The target is a MurNAc-LAA domain-containing protein from Chloroflexota, possibly represented here by a single domain. Its binding site consists mostly of loops, with some helix and strand residues, and mixes acidic side chains with histidines and a few hydrophobic groups.

Target sequence: MGIIAGHWQSDSGAICDDGLQEVDVNLQIAQATVELLRAQGYRAELLAEFDPALDGYVAAALVSVHCDSCVADLSGFKVARLTDSAVPETEDRLVDALYQAYEVETGLAPHPNTITNDMRQYHAFRRIAPATPGAIIECGFLGGDRLMLTHQQDRVARGIAEGIIAFLSPE

Starting design, a 77-residue minibinder: QDKEYKYEYGKKLYEFLLNQIHGKHPSSEEEYEEYKELLKYFGKDKIIEFGMEMSKRFKKNGGLTEEDFEEIYKKVF

Computed backbone of the complex, before any changes:
């Protein structure tokens, strides 16, 4: 499976008023997620934002890791997938597994009301093989969820990894 | 001429970082090739300083204006 570190090798992402860059948080979380998946015996790889490997990418799943705004006084996470998916039932199961595991591991509440069209039309979803299930997770708001996203990344990465594992091993 | 070139690059940097503040997700690699040119021209430290000032003013005022761009540009560059 593939884990995108949002903005990695492309740009900073959000830049907070204290100098924190979203890309550094995304990379740390994505690396930890890959390590957890590998420790459980899964084949997982870390991908850059515009990784050439994304062209026609075939995998059990693709998950892109992002964080939301430093300037919004909000808290919560959200998971989205491609609007016109070729595999909507499979992708809905991936999205649901991520919502369930991430909420359990982090204690953050879902924030689906701030899902945007560019999340649902995220570039990687249109580059990967149509049968590869893809999701993007906004792990939380860098403003309101700062401590979770910077000091409790083990919980963040575990939430994402456990969601993927649940998706790959349905009951 | 050099000042005008720097000012136009400053406007492009401002617009790029404003999109990040608004939560824009990457739609194409072409948009990010322009950012690589800005990074080479200004350097990482100046871009971070510019972004920090933008975020500070956005949090205080709930938005950014053209006057904010001018003030940040003069302060950072």
């Amino acid at each position: 499976m593939g884990i995108i570190a949002g903005h990695w090798q492309s740009d900073s992402g959000a830049i907070c008023d204290d100098g924190l860059q979203e890309v550094d948080v995304n990379l740390q979380i994505a690396q930890a997620t890959v390590e957890l998946l590998r420790a459980q015996g899964y084949r997982a790889e870390l991908l850059a934002e515009f990784d050439p490997a994304l062209d026609g990418y075939v995998a059990a799943a693709l998950v892109s890791v992002h964080c939301d705004s430093c300037v919004a006084d909000l808290s919560g996470f959200k998971v989205a997938r491609l609007t016109d998916s070729a595999v909507p039932e499979t992708e809905d199961r991936l999205v649901d597994a991520l919502y369930q595991a991430y909420e359990v591991e982090t204690g953050l509440a879902p924030h689906p009301n701030t899902i945007t069209n560019d999340m649902r039309q995220y570039h990687a979803f249109r580059r990967i093989a149509p049968a590869t299930p893809g999701a993007i997770i906004e792990c939380g708001f860098l403003g309101g969820d700062r401590l979770m996203l910077t000091h409790q990344q083990d919980r963040v990465a575990r939430g994402i990894a456990e969601g993927i594992i649940a998706f790959l091993s349905p009951e | 001429q050099d000042k005008e070139y720097k000012y136009e690059y400053g406007k492009k940097l401002y617009e790029f970082l404003l999109n990040q503040i608004h939560g824009k997700h990457p739609s194409s690699e072409e948009e990010y090739e322009e950012y690589k040119e800005l990074l080479k021209y200004f350097g990482k430290d100046k871009i971070i300083e510019f972004g920090m000032e933008m975020s500070k003013r956005f949090k205080k005022n709930g938005g950014l204006t053209e006057e904010d761009f001018e003030e940040i540009y003069k302060k950072v560059f």

All structures and binding outcomes here were computed, and none was measured. Each candidate carried binder substitutions made on the parent, the best design up to that point.

## Candidate 1

With E29→D/S55→D, predicted binding deteriorated sharply relative to the starting design, which remained the parent. Binder E29 in helix 2 had rested against target F50. Binder S55 in helix 3 had hydrogen-bonded to the backbone of target I15 and touched target C16 and D17. The candidate could not be placed reliably, so repulsion between binder D55 and target D17 is only a possible cause.

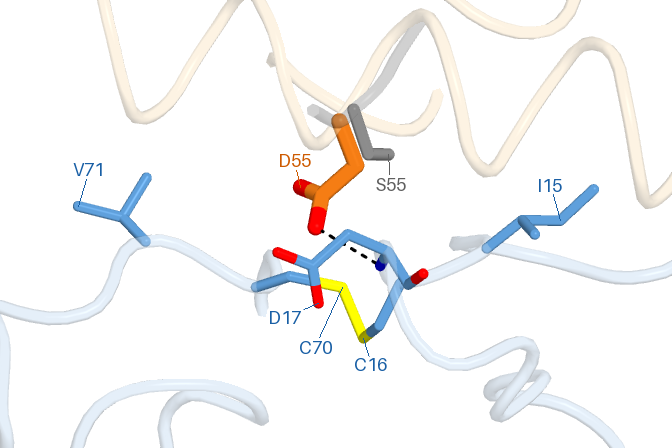
S55→D near target I15, C16 and D17, with the old side chain gray, the new one orange and target residues blue. In every panel, a dashed line is a polar contact in that particular model; the discussion ignores those that don't recur across predictions.

## Candidate 2

In the model, Q20→F/S27→Q/Y32→H appeared to leave the design better at binding, and it became the parent. In helix 1, binder F20 reached target H7 and D11 as well as G13. In the following loop, binder Q27 added a hydrogen bond to the backbone of target D118. In helix 2, binder H32 kept target F50 and traded contact with target D11 for a hydrogen bond to S10. Any of these could have contributed.

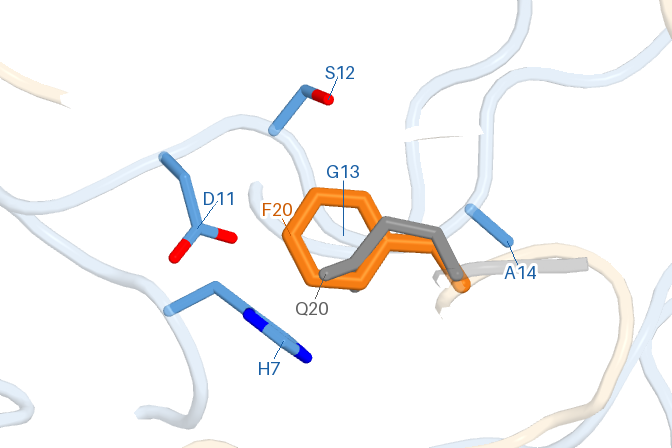
Q20→F near target H7, D11 and G13.

## Candidate 3

F20→K/Q27→S/S55→N was predicted to be roughly neutral for binding, and the parent stayed. Binder K20 lay against target G13 and A14, while binder S27 hydrogen-bonded to target H7 and E49 instead of D118 and R126. Binder N55 kept the bond to the target I15 backbone. The new polar contacts may have offset those lost.

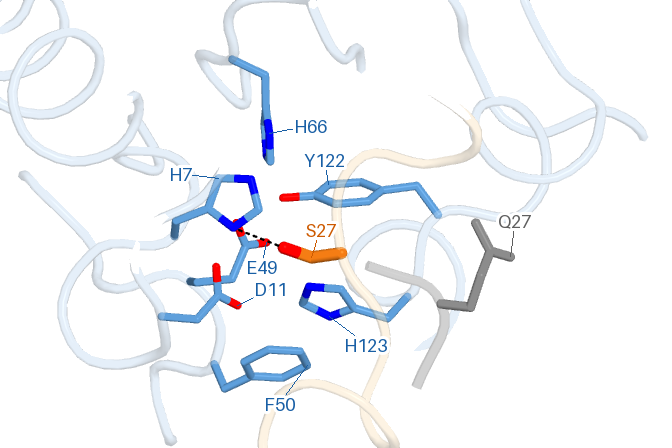
Q27→S near target H7, E49 and F50, with the old binder overlaid on the new pose.

## Candidate 4

The binder was modified by F20→W/K44→T/S55→L, and its predicted affinity fell steeply, so the parent was kept. No dependable complex emerged. Binder K44 had only grazed target Q21. Tryptophan may have been too large beside target G13, and leucine could not reproduce serine's side-chain hydrogen bond to target I15.

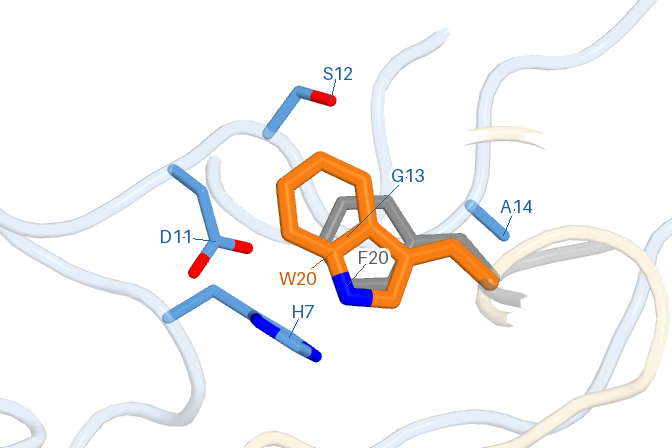
F20→W near target H7, D11 and G13.

## Candidate 5

With F20→S/Q27→E/I47→V, modelled binding deteriorated greatly, and the candidate was dropped. Binder S20 lost the ring's packing against target H7, D11 and G13. Binder E27 put a negative charge near target D118, probably turning a hydrogen-bonding contact into a repulsive one. Binder position 47 only brushed target I15 with either side chain.

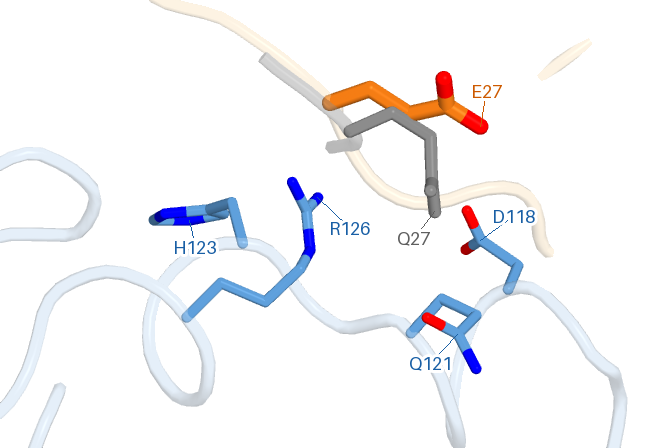
Q27→E near target D118, H123 and R126.

## Candidate 6

In the model, L17→H/E29→Q/H32→W left the design much worse at binding, and the parent stood. Binder position 17 stayed marginal, while Q29 lost the salt bridge to target R127. Binder W32 hydrogen-bonded to the backbone of target Q9 instead of to S10. The binder loop also lost hydrogen bonds to target D118 and R126, suggesting a disturbance that spread beyond the substituted positions.

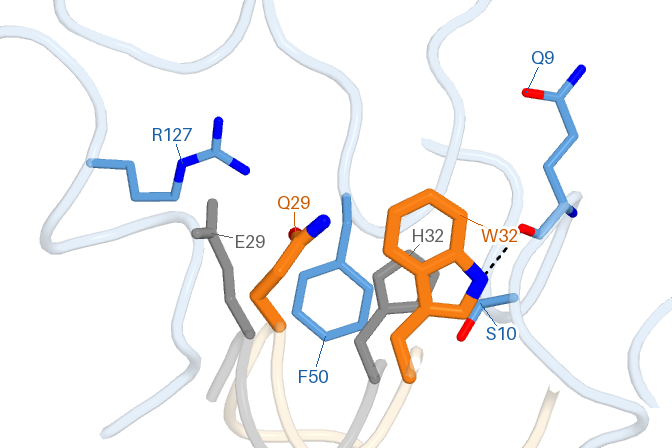
H32→W/E29→Q near target Q9, S10, F50 and R127.

## Candidate 7

P26→I/I48→V was predicted to benefit binding, and both substitutions were carried forward. Binder I26 kept target F50 and exchanged target H7 and E49 for D11, while binder V48 in helix 3 still touched target Q21. Binder H25 and Q27 both gained contact with target Y122, and Q27 added a hydrogen bond to target D118, although bonds to target E138 and R126 disappeared. Removing the rigid proline may have let the loop settle differently.

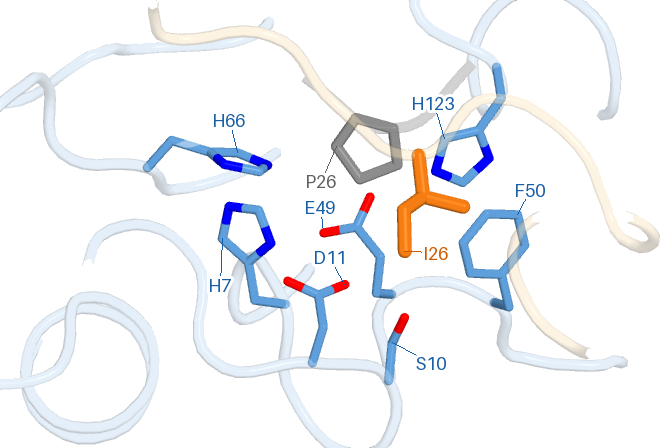
P26→I near target H7, D11, E49 and F50.

## Candidate 8

After H25→M/M52→V/K59→E, computed affinity held steady, and the parent was retained. Binder M25 gave up histidine's side-chain hydrogen bonds to target H66 and D118 but added packing against target M119 and I136, perhaps a fair exchange. Binder V52 kept target D17 but no longer reached D18 or G19. Binder E59 lost the salt bridge to target D17, which seemed dispensable in this combination.

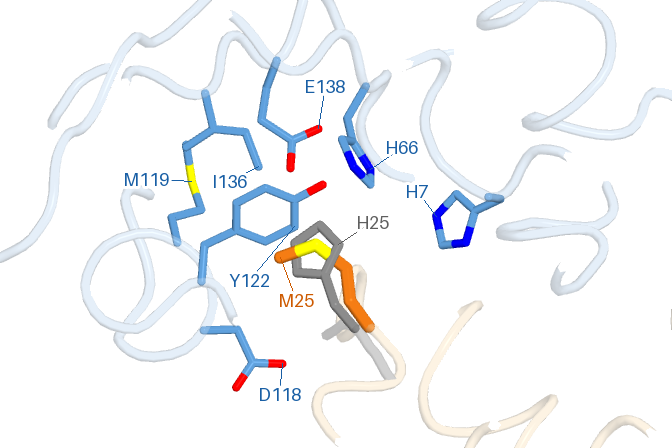
H25→M near target H66, D118, M119 and I136.

## Candidate 9

With L17→V/Q27→N/E29→Q, predicted binding was essentially unchanged, and so was the parent. Binder positions 17 and 29 had been making little contact. Binder N27 preserved glutamine's contacts with target D118, Y122 and H123 and added hydrogen bonds to target Q121 and R126. The shorter amide seemed adequate, but its extra bonds brought no net gain.

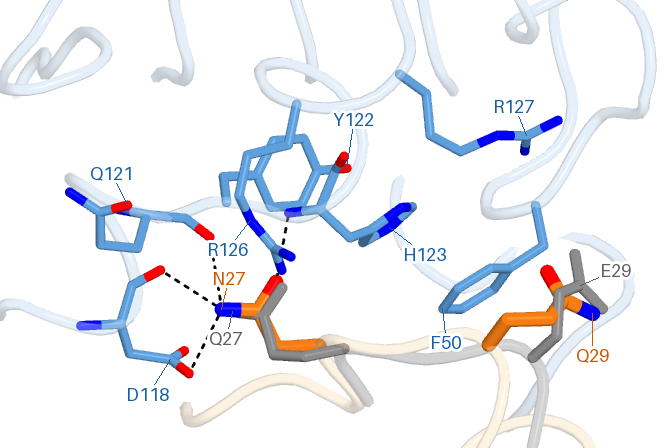
Q27→N/E29→Q near target F50, D118, Q121 and H123.

## Candidate 10

In the model, I26→E/M52→F/K56→F made binding far worse, and the candidate was discarded. Binder I26 had lain against target D11 and F50, and binder M52 and K56 against target D17. An added acid and bulky rings may have suited these acidic surroundings poorly, but there was no trustworthy pose to confirm it.

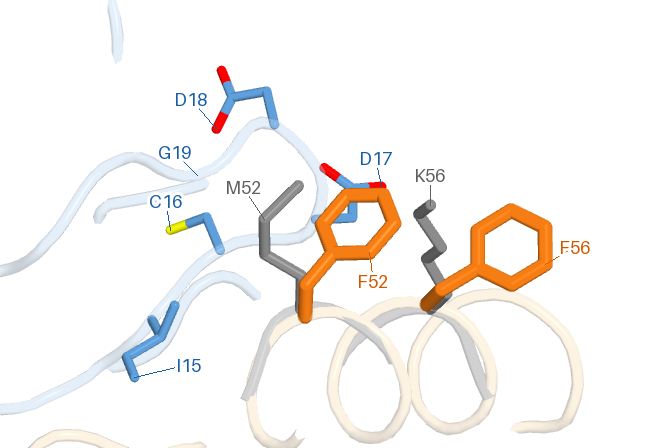
M52→F/K56→F near target D17, D18 and G19.

## Candidate 11

G23→I/H25→F/G51→A was predicted to be detrimental to binding and was not kept. Binder I23 gained contacts with target D68, T116 and M119, and binder A51 with target I15. Binder F25 packed widely but lacked histidine's side-chain hydrogen bonds to target H66 and D118. The added packing did not explain the outcome; lost polar bonds or lost glycine flexibility might.

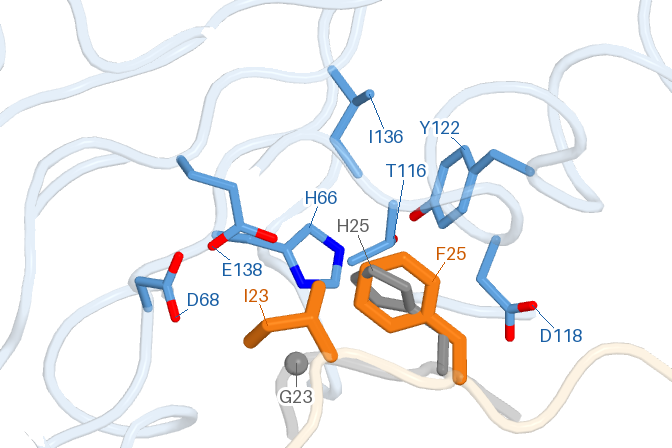
H25→F/G23→I near target H66, D68, T116 and D118.

## Candidate 12

The binder received I21→W/Q27→N/K59→F, and its expected affinity fell far below that of the parent, which stayed. Binder position 21 moved from target S69 and V71 to D11, and binder position 59 from target D17 and V71 to G13 and A14. Binder N27 made only a backbone hydrogen bond to target R126. Since candidate 9 had tolerated N27, the large aromatics probably displaced the binder.

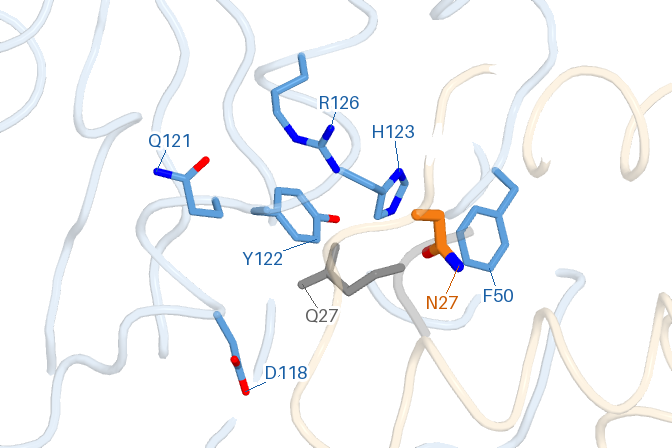
Q27→N near target D118, Y122, H123 and R126.

## Candidate 13

With I26→E/Q27→L, computed binding deteriorated severely, and neither substitution was retained. Binder E26 left target D11 and F50 for Y122, close to the like charge of target E138. Binder L27 touched target D11 and lost the hydrogen bonds to target D118 and H123. Binder H25 also came away from target H66, consistent with a rearranged loop.

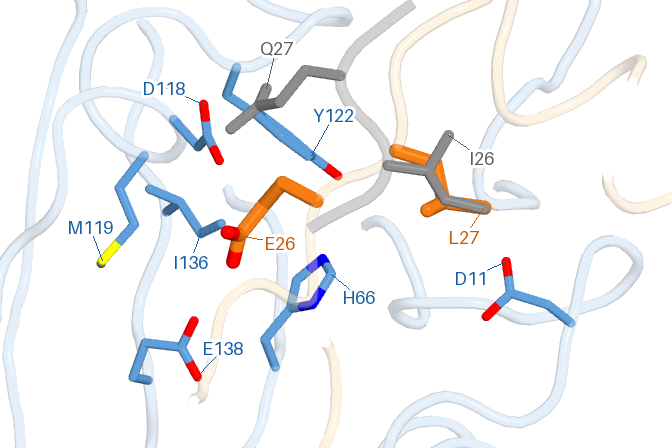
I26→E/Q27→L near target D11, Y122 and E138, with the old binder overlaid on the new pose.

## Candidate 14

In the model, E29→D/M52→V/S55→T appeared to improve binding, and this candidate became the parent. Binder D29 formed a salt bridge with target R127, which the parent's glutamate had scarcely reached. Binder V52 retained contact with target D17. Binder T55 kept serine's hydrogen bond to the target I15 backbone while adding a methyl group. The salt bridge plausibly helped, and the presence of D29 here pointed to S55→D as the likelier problem in candidate 1.

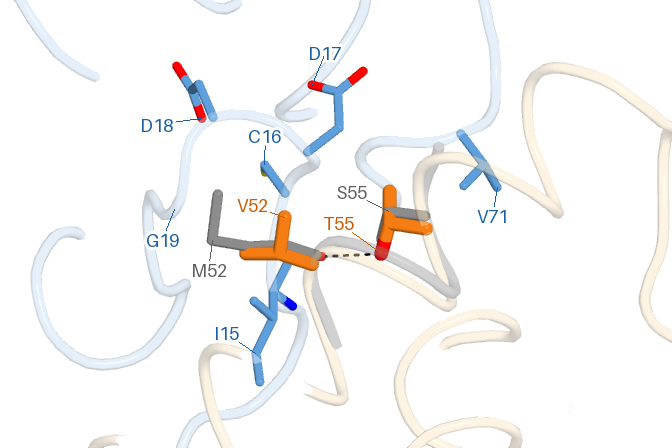
S55→T/M52→V near target I15, C16 and D17.

## Candidate 15

I26→L/T55→V was predicted to weaken binding, so the parent remained. Binder L26 touched target D11 and F50 just as isoleucine had. Binder V55, similar to threonine in shape but without its hydroxyl, lost the hydrogen bond to target I15, and binder K56 lost contact with target D17. The missing hydroxyl was the more likely cause.

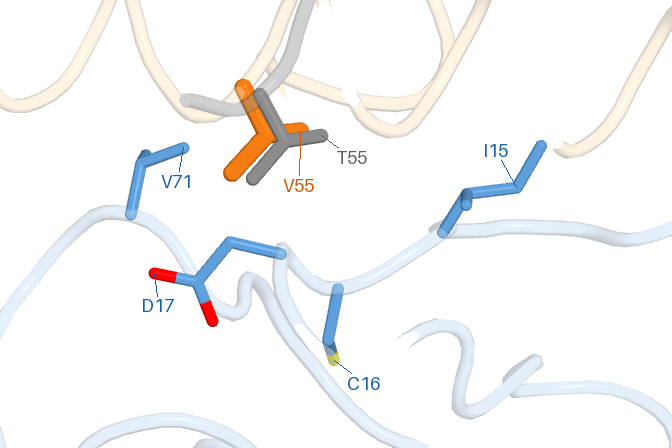
T55→V near target I15, C16, D17 and V71.

## Candidate 16

After H25→M/S28→N, modelled affinity stayed about level, and the parent was kept. Binder M25 again traded side-chain hydrogen bonds for packing against target M119 and I136, while binder position 28 only skimmed target F50 before and after. Together with candidate 8, this suggested that methionine could stand in for histidine.

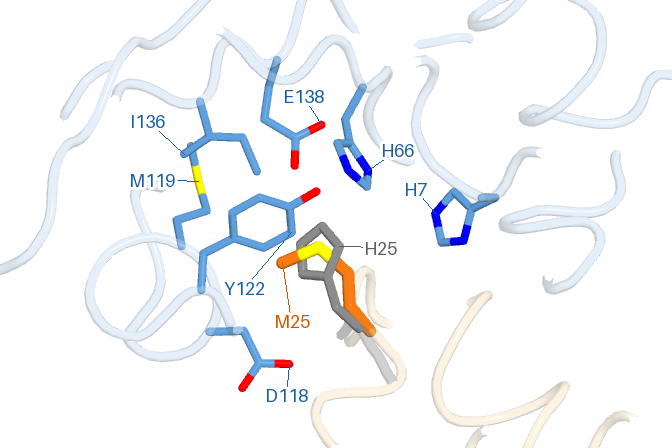
H25→M near target H66, M119, Y122 and I136.

## Candidate 17

With Q27→M/S28→N/K56→R, predicted binding deteriorated, and the candidate was set aside. Binder M27 turned to target D11, losing the hydrogen bonds to target D118 and H123, and binder H25 left target H66, echoing candidate 13. Binder N28 remained peripheral. A new hydrogen bond from binder R56 to the target D17 backbone apparently did not compensate.

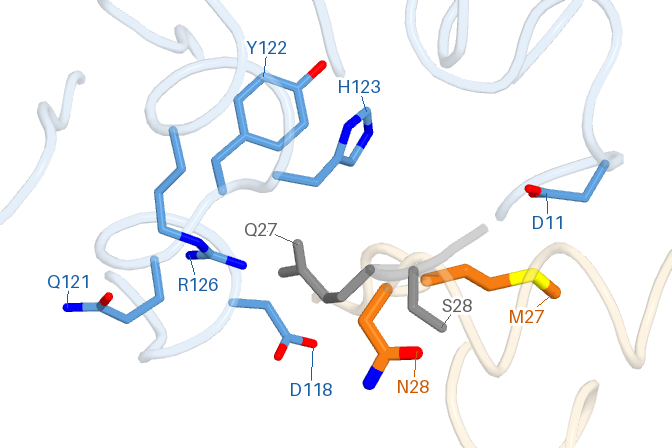
Q27→M/S28→N near target D11, D118, Y122 and H123.

## Final design and target preferences

The best design was candidate 14, with a confidently modelled interface and far better predicted binding than the start. It carried Q20→F/P26→I/S27→Q/E29→D/Y32→H/I48→V/M52→V/S55→T.

Final sequence: QDKEYKYEYGKKLYEFLLNFIHGKHIQSDEEHEEYKELLKYFGKDKIVEFGVEMTKRFKKNGGLTEEDFEEIYKKVF

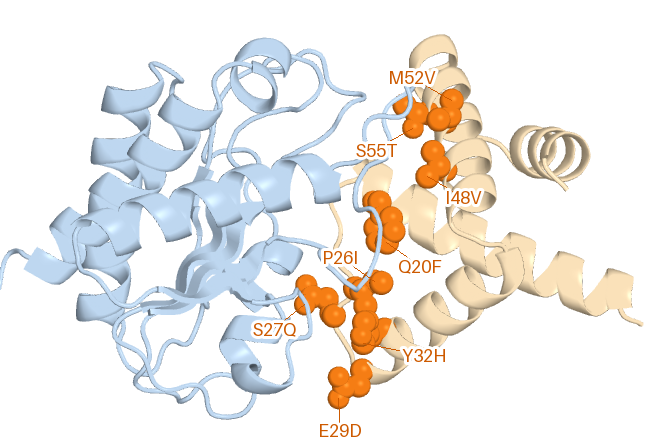
The final complex, with the target pale blue, the binder pale orange and side chains that differ from the start as orange spheres.

Because substitutions always came in groups, preferences at single positions are inferences. In the binder loop, the predictions favored histidine or methionine at 25 against target H66 and D118, isoleucine at 26 against target D11 and F50, and an uncharged hydrogen-bonding side chain at 27, such as glutamine reaching target D118 and H123. On either side of the loop, they favored binder F20 over target G13, binder D29 paired with target R127, and binder H32 bonded to target S10. In helix 3, they favored a small, neutral hydrogen-bond donor at 55, such as threonine, for the target I15 backbone, with valine sufficient at 48 and 52.

The predictions disfavored designs with acids at binder positions 26, 27 or 55, all near target carboxylates, and with nonpolar side chains at 27 or 55. Designs that introduced tryptophan at 20, 21 or 32, or phenylalanine at 25, 52, 56 or 59, were also predicted to bind less well.